Let's begin with the starting design, a helical minibinder of 69 residues. It sat with its first two helices against a patch made mostly of strands and loops on its target, a bacterial gamma carbonic anhydrase family protein.

Target sequence: MIRPFGGKTPQLGDGVFVAPSASVIGDVAIGARSTIWYGAVLRGDVESIRIGSETSIQDNTVIHVDSSGFSTVVGDRVTVGHSVVLHGCRIGDDALIGIGSIVLNGAEVGDGAMVGAGSLVTSGTKIPAGMLAIGSPARVKRALTDEEKRHVQEGVERYVRLGRRAPTHSSRARARKSSPS

Starting binder: SGEYADVLRYYIKNYRNDADELEAFVDAMSQYIGEYSDEDKRLYEEILDILEEKGASGKFLNKYRKMLQ

Helix 1 lay over the target's Met131, while helix 2 covered Pro128 and made salt bridges to Lys126 and Arg139. Every complex here was modeled and every outcome predicted, with nothing measured. Each step made replacements in the best design so far, which we'll call the parent.

## Step 1: Y4S, V7L, E21Q

The binder's Tyr4 hydrogen-bonded to the target's Arg139, Val7 nestled against Met131, Val140 and Arg142, and Glu21 grazed Ala129. With all three replaced, predicted affinity was far lower. The variant could not be placed reliably, and we can't single out a culprit.

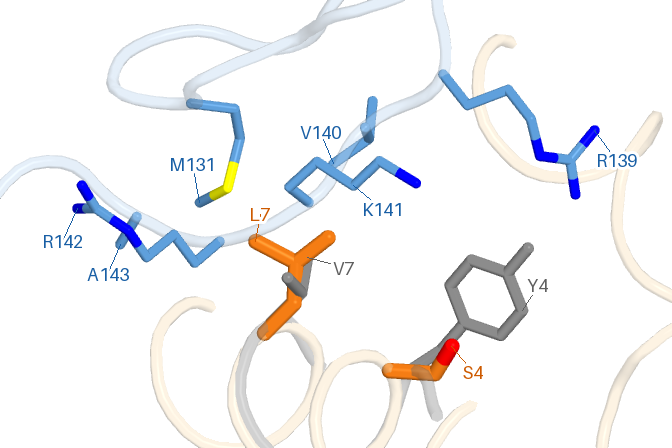
V7L and Y4S overlaid on the parent's pose, with old side chains gray, new ones orange, and target residues, including Met131, Arg139 and Arg142, blue. These views use one predicted model apiece and draw its polar contacts as dashes; the text counts only contacts that most of the models share.

## Step 2: V7I, Y10L, F25V

Here the binder's Val7 and Tyr10 shared the target's Met131, Tyr10 also touched Ala143 and hydrogen-bonded to Lys149, and Phe25 rested on Pro128. Predicted affinity came out much lower. No dependable pose emerged, perhaps because two aromatic rings had given way to smaller side chains.

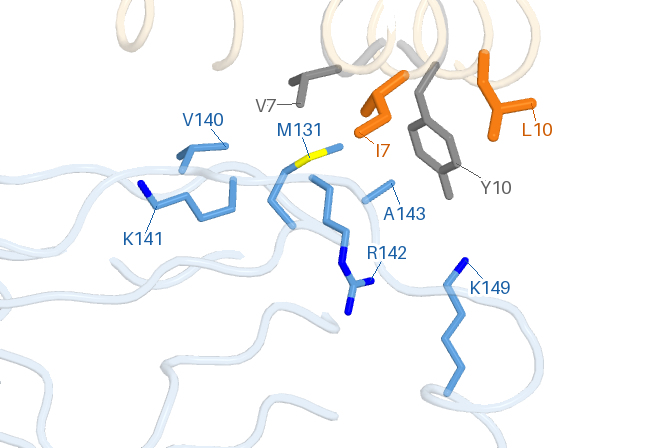
V7I and Y10L overlaid on the parent's pose, near target Met131, Ala143 and Lys149.

## Step 3: E35Y

Now take the binder's Glu35, which formed a salt bridge with the target's Arg139. Tyrosine there gave lower predicted affinity. Its contacts were uncertain, but losing the negative charge was a plausible cause.

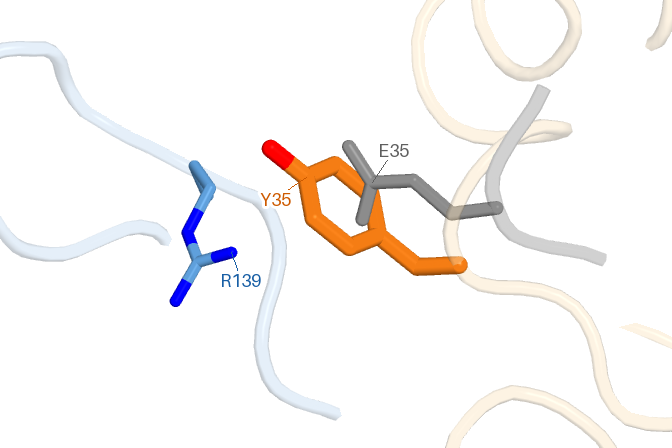
E35Y beside target Arg139.

## Step 4: Y4D, A28W, E35Q

The binder's Tyr4 and Glu35 both engaged the target's Arg139, while Ala28 lay against Lys126 and Pro128. This combination lowered predicted affinity sharply, leaving no clear pose. Tryptophan may have crowded the target's loop, and glutamine could not keep the salt bridge.

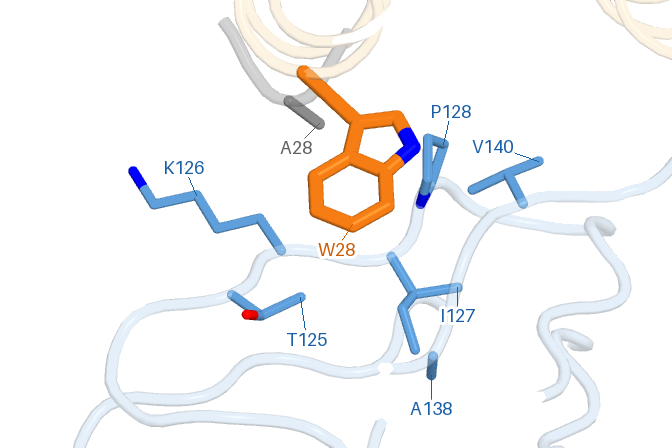
A28W near target Lys126, Pro128 and Val140.

## Step 5: E35Q

What about glutamine alone, in place of the binder glutamate that paired with the target's Arg139? Predicted affinity was far lower, and the placement doubtful. Glutamine keeps roughly the shape of glutamate, so charge probably mattered. The contacts didn't explain why tyrosine had cost less.

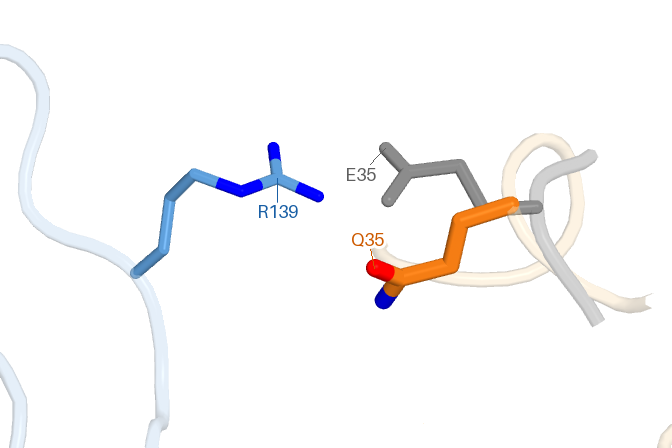
E35Q overlaid on the parent's pose, beside target Arg139.

## Step 6: V7D, A28Q, M29Y

The binder's Val7 sat against the target's Met131, Val140 and Arg142, and Ala28 and Met29 both touched Pro128. The result was much lower predicted affinity, with no trustworthy pose. Burying aspartate's charge could have been costly, as could the extra bulk near the proline.

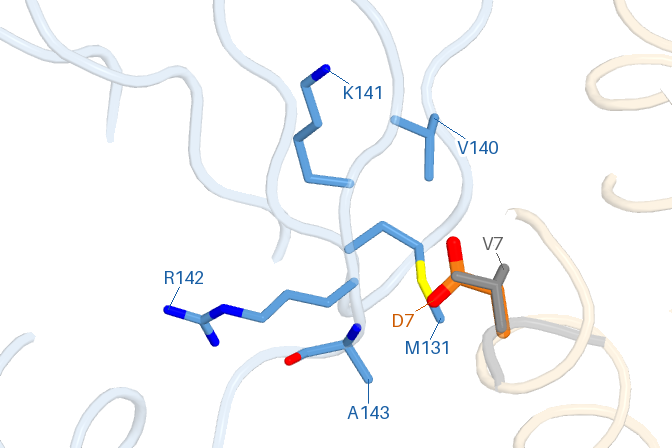
V7D overlaid on the parent's pose, among target Met131, Val140 and Arg142.

## Step 7: Y4T, Y11F, Y32S

Consider three binder tyrosines. Tyr4 hydrogen-bonded to the target's Arg139. Tyr11 leaned on Pro128 and Met131 and bonded to the Ala129 backbone, while Tyr32 lay against Arg139 and Val140 and bonded to the latter's backbone.

Replacing them together left predicted affinity far lower and the interface unresolved. Lost hydrogen bonds and lost ring packing may both have contributed.

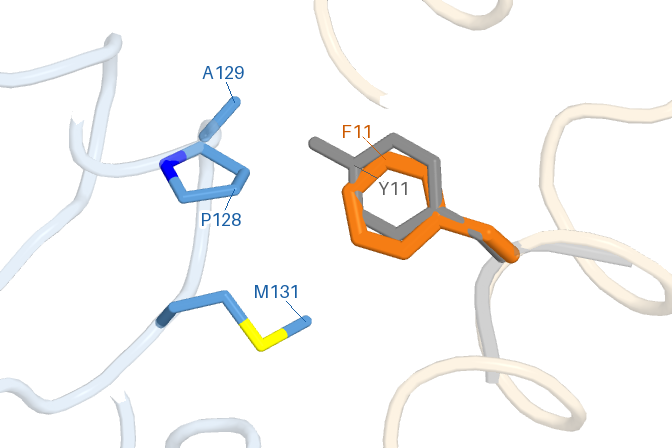
Y11F overlaid on the parent's pose, near target Pro128, Ala129 and Met131.

## Step 8: V7I, M29K, G34D

The binder's Val7 met the target around Met131, Met29 touched Pro128, and Gly34 had no lasting partner. Predicted affinity was much lower. Without a reliable pose, we can only suspect that lysine's charge suited the nonpolar proline contact poorly.

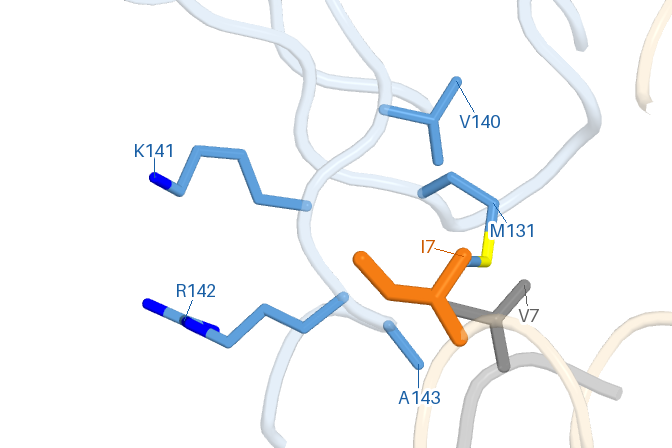
V7I among target Met131, Val140 and Arg142.

## Step 9: F25A

This replacement removed the ring of the binder's Phe25, which had rested on the target's Pro128. The variant had lower predicted affinity. Its position was uncertain, but alanine was probably too short to cover the proline.

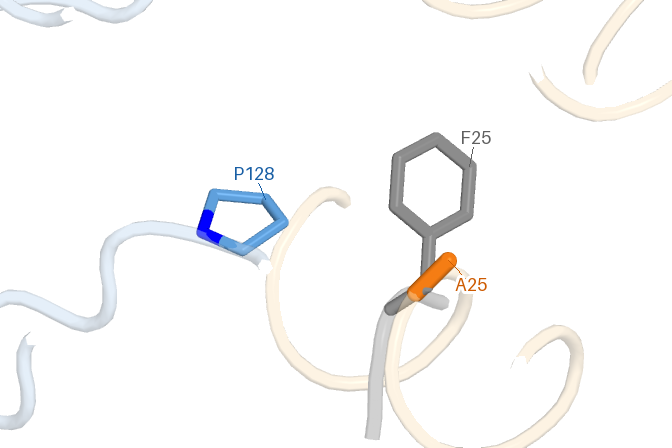
F25A beside target Pro128.

## Step 10: Q31D

The binder's Gln31 hydrogen-bonded to the backbone of the target's Lys126. With aspartate, predicted affinity ended up far lower, and no convincing pose remained. Aspartate is shorter and lacks the amide's hydrogen-bond donor, so it likely could not maintain that link.

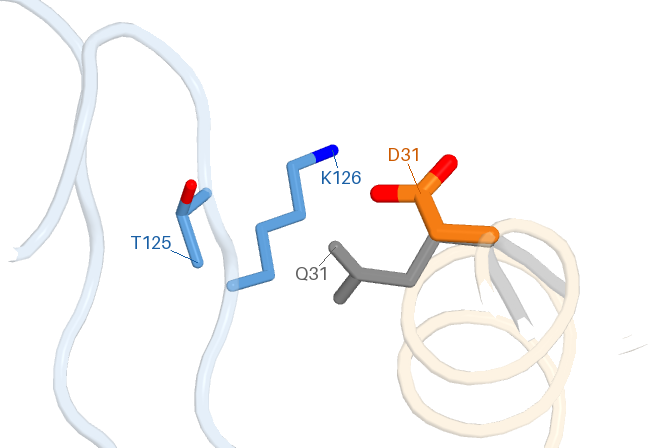
Q31D near target Thr125 and Lys126.

## Step 11: E21K

Next came a charge reversal at the binder's Glu21, which only brushed the target's Ala129. Predicted affinity was far higher, and this variant became the parent.

Lys21 also just brushed Ala129, so direct contacts didn't explain the gain. The target's Asp111 lay nearby, however, and lysine may have turned an electrostatic repulsion into an attraction.

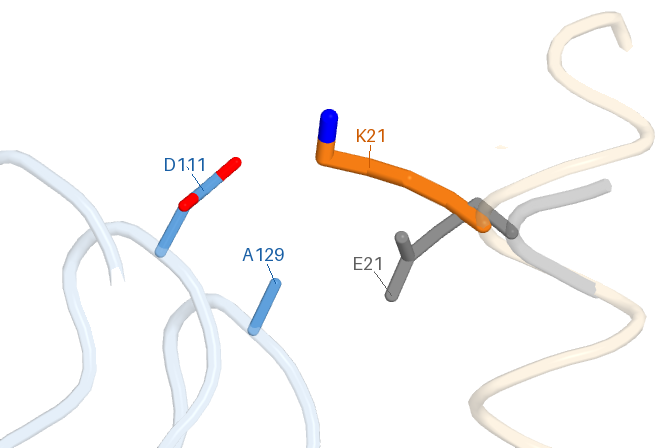
E21K near target Asp111 and Ala129.

## Step 12: Y32I

With Lys21 carried forward, isoleucine replaced the binder's Tyr32, which had lain against the target's Arg139 and Val140 and bonded to the Val140 backbone. Much lower predicted affinity followed. The new contacts were unclear, but isoleucine offers neither a ring nor a hydroxyl, and either loss could have mattered.

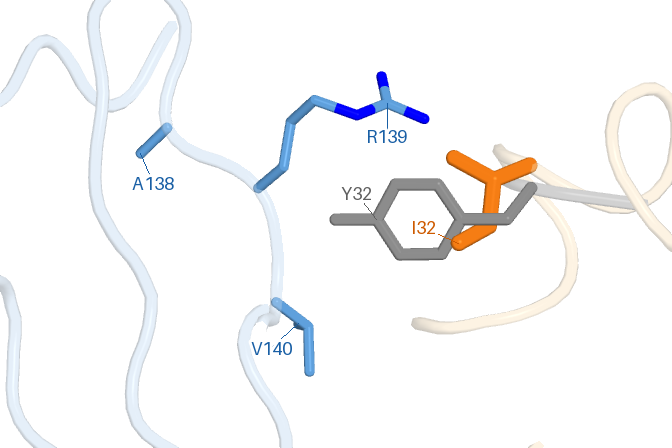
Y32I overlaid on the parent's pose, beside target Arg139 and Val140.

## Step 13: V7S, Y10Q, D27P

The binder's Val7 and Tyr10 both covered the target's Met131, and Asp27 formed a salt bridge with Lys126. For this trio, predicted affinity was far lower and the pose unsettled. Likely costs included reduced nonpolar packing, a missing charge pair, and proline's tendency to disrupt a helix.

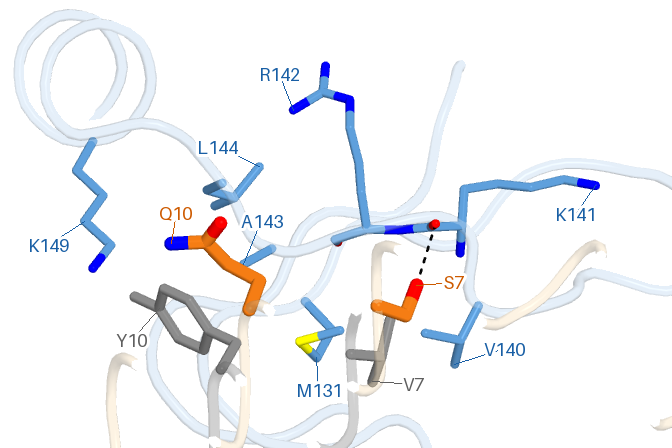
V7S and Y10Q near target Met131, Arg142, Ala143 and Lys149.

## Step 14: Y11W

Recall that the binder's Tyr11 touched the target's Pro128 and Met131 and hydrogen-bonded to the Ala129 backbone. Tryptophan lowered predicted affinity greatly, with no secure placement. Being aromatic was apparently not enough, and the site may have depended on tyrosine's size and hydroxyl.

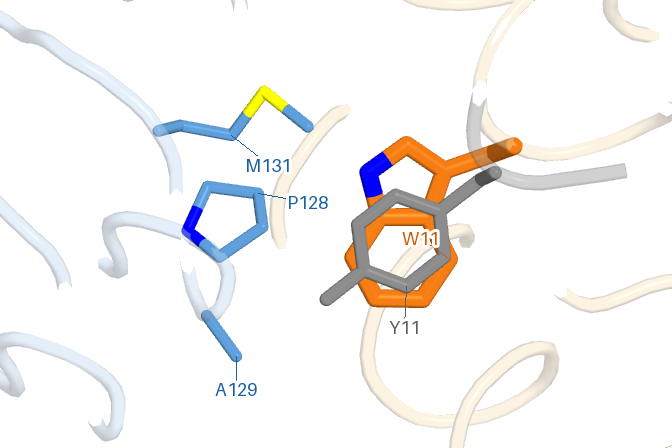
Y11W among target Pro128, Ala129 and Met131.

## Step 15: V7W

Tryptophan also stood in for the binder's Val7, against the target's Met131, Val140 and Arg142. Predicted affinity was far lower than the parent's. No firm pose was found, and the double ring was probably too large for the space.

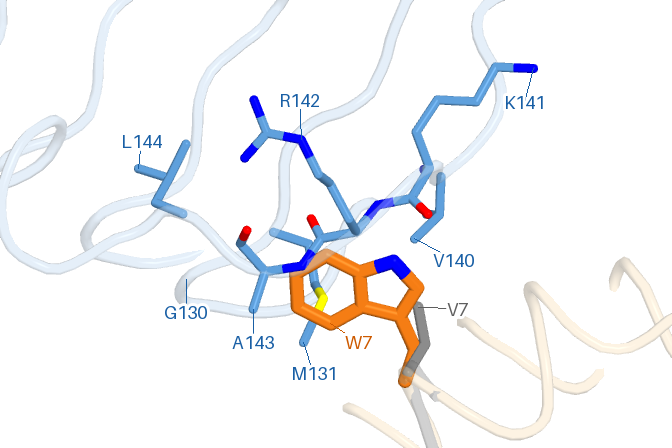
V7W overlaid on the parent's pose, near target Met131, Val140 and Arg142.

## Step 16: A28L

The binder's Ala28 set its methyl group against the target's Lys126 and Pro128. Leucine brought much lower predicted affinity and an ill-defined interface. A larger side chain may have held helix 2 off the loop, which would also fit the earlier variants carrying tryptophan or glutamine here.

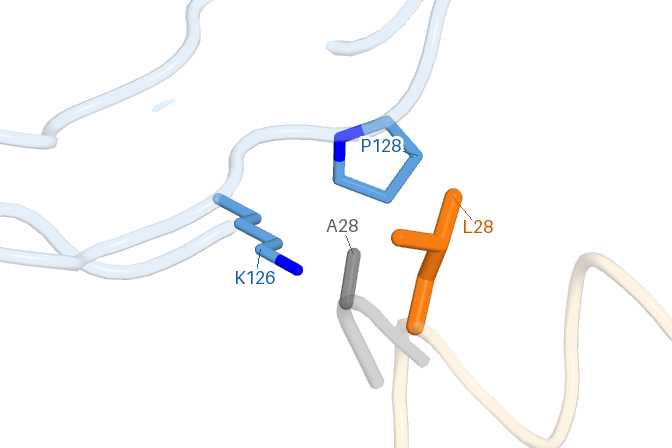
A28L beside target Lys126 and Pro128.

## Step 17: Y10S

In this parent, the binder's Tyr10 lay across the target's Met131 and Ala143. With serine, predicted affinity was far lower. The pose was unreliable, but so small a side chain presumably left that nonpolar surface uncovered.

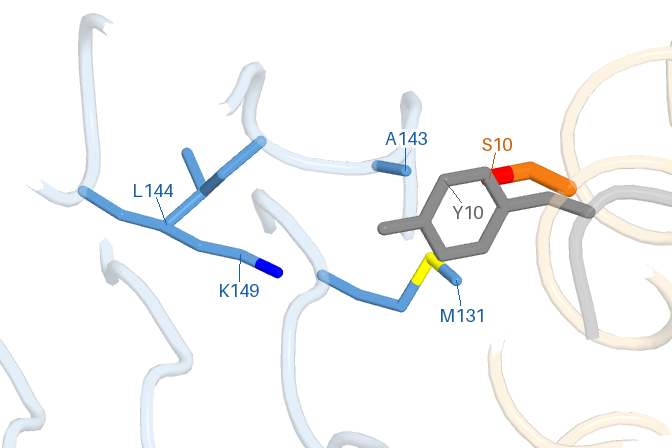
Y10S near target Met131, Ala143 and Lys149.

## Step 18: V7I, K59S, Q69R

The binder's Val7 contacted the target's Met131, Val140 and Arg142, whereas Lys59 in helix 4 and the terminal Gln69 had no consistent target partner. Predicted affinity was higher, and all three replacements were kept.

Ile7 still met Met131 and Arg142 but touched Lys141 in place of Val140, while Ser59 and Arg69 stayed outside the interface. Isoleucine's extra carbon may have improved the fit, though it was never tested alone. Its presence here suggested that the losses in steps 2 and 8 owed more to its companions, although the parent also differed.

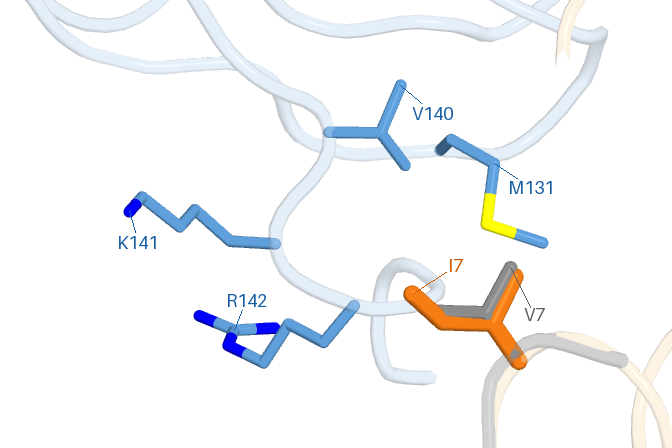
V7I among target Met131, Val140, Lys141 and Arg142.

## What this target wants

The best design overall carried V7I, E21K, K59S and Q69R, and its predicted affinity was far higher than the starting design's.

Final binder: SGEYADILRYYIKNYRNDADKLEAFVDAMSQYIGEYSDEDKRLYEEILDILEEKGASGSFLNKYRKMLR

Its interface was modeled with confidence. In this complex, the binder's Lys21 formed a salt bridge with the target's Asp111 and rested against Ala129, supporting the electrostatic reading of step 11.

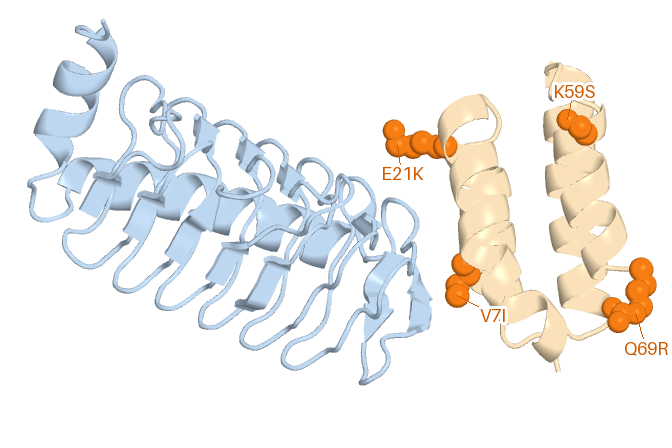
The whole final complex, with the target pale blue, the binder pale orange, and side chains that differ from the start as orange spheres.

So what should you take away? The predictions favor close nonpolar cover over the target's Pro128 and Met131. On the binder, that means isoleucine or valine at position 7, tyrosine at 10, phenylalanine at 25 and a small alanine at 28. Methionine at 29 fits the pattern, though it was only replaced in combinations.

They also favor hydrogen bonds to the target's backbone from the binder's Tyr11, Gln31 and Tyr32, along with complementary charges: binder Lys21 for target Asp111, and binder Glu35 for target Arg139. The binder's Asp27 and Tyr4 added polar links to the target's Lys126 and Arg139, respectively, but their individual worth was not isolated.

For higher predicted affinity, avoid a very large side chain at binder position 7, added bulk at 28, and small residues at 10 or 25. Avoid, too, glutamate at 21, a neutral residue at 35, and replacements that give up those backbone hydrogen bonds.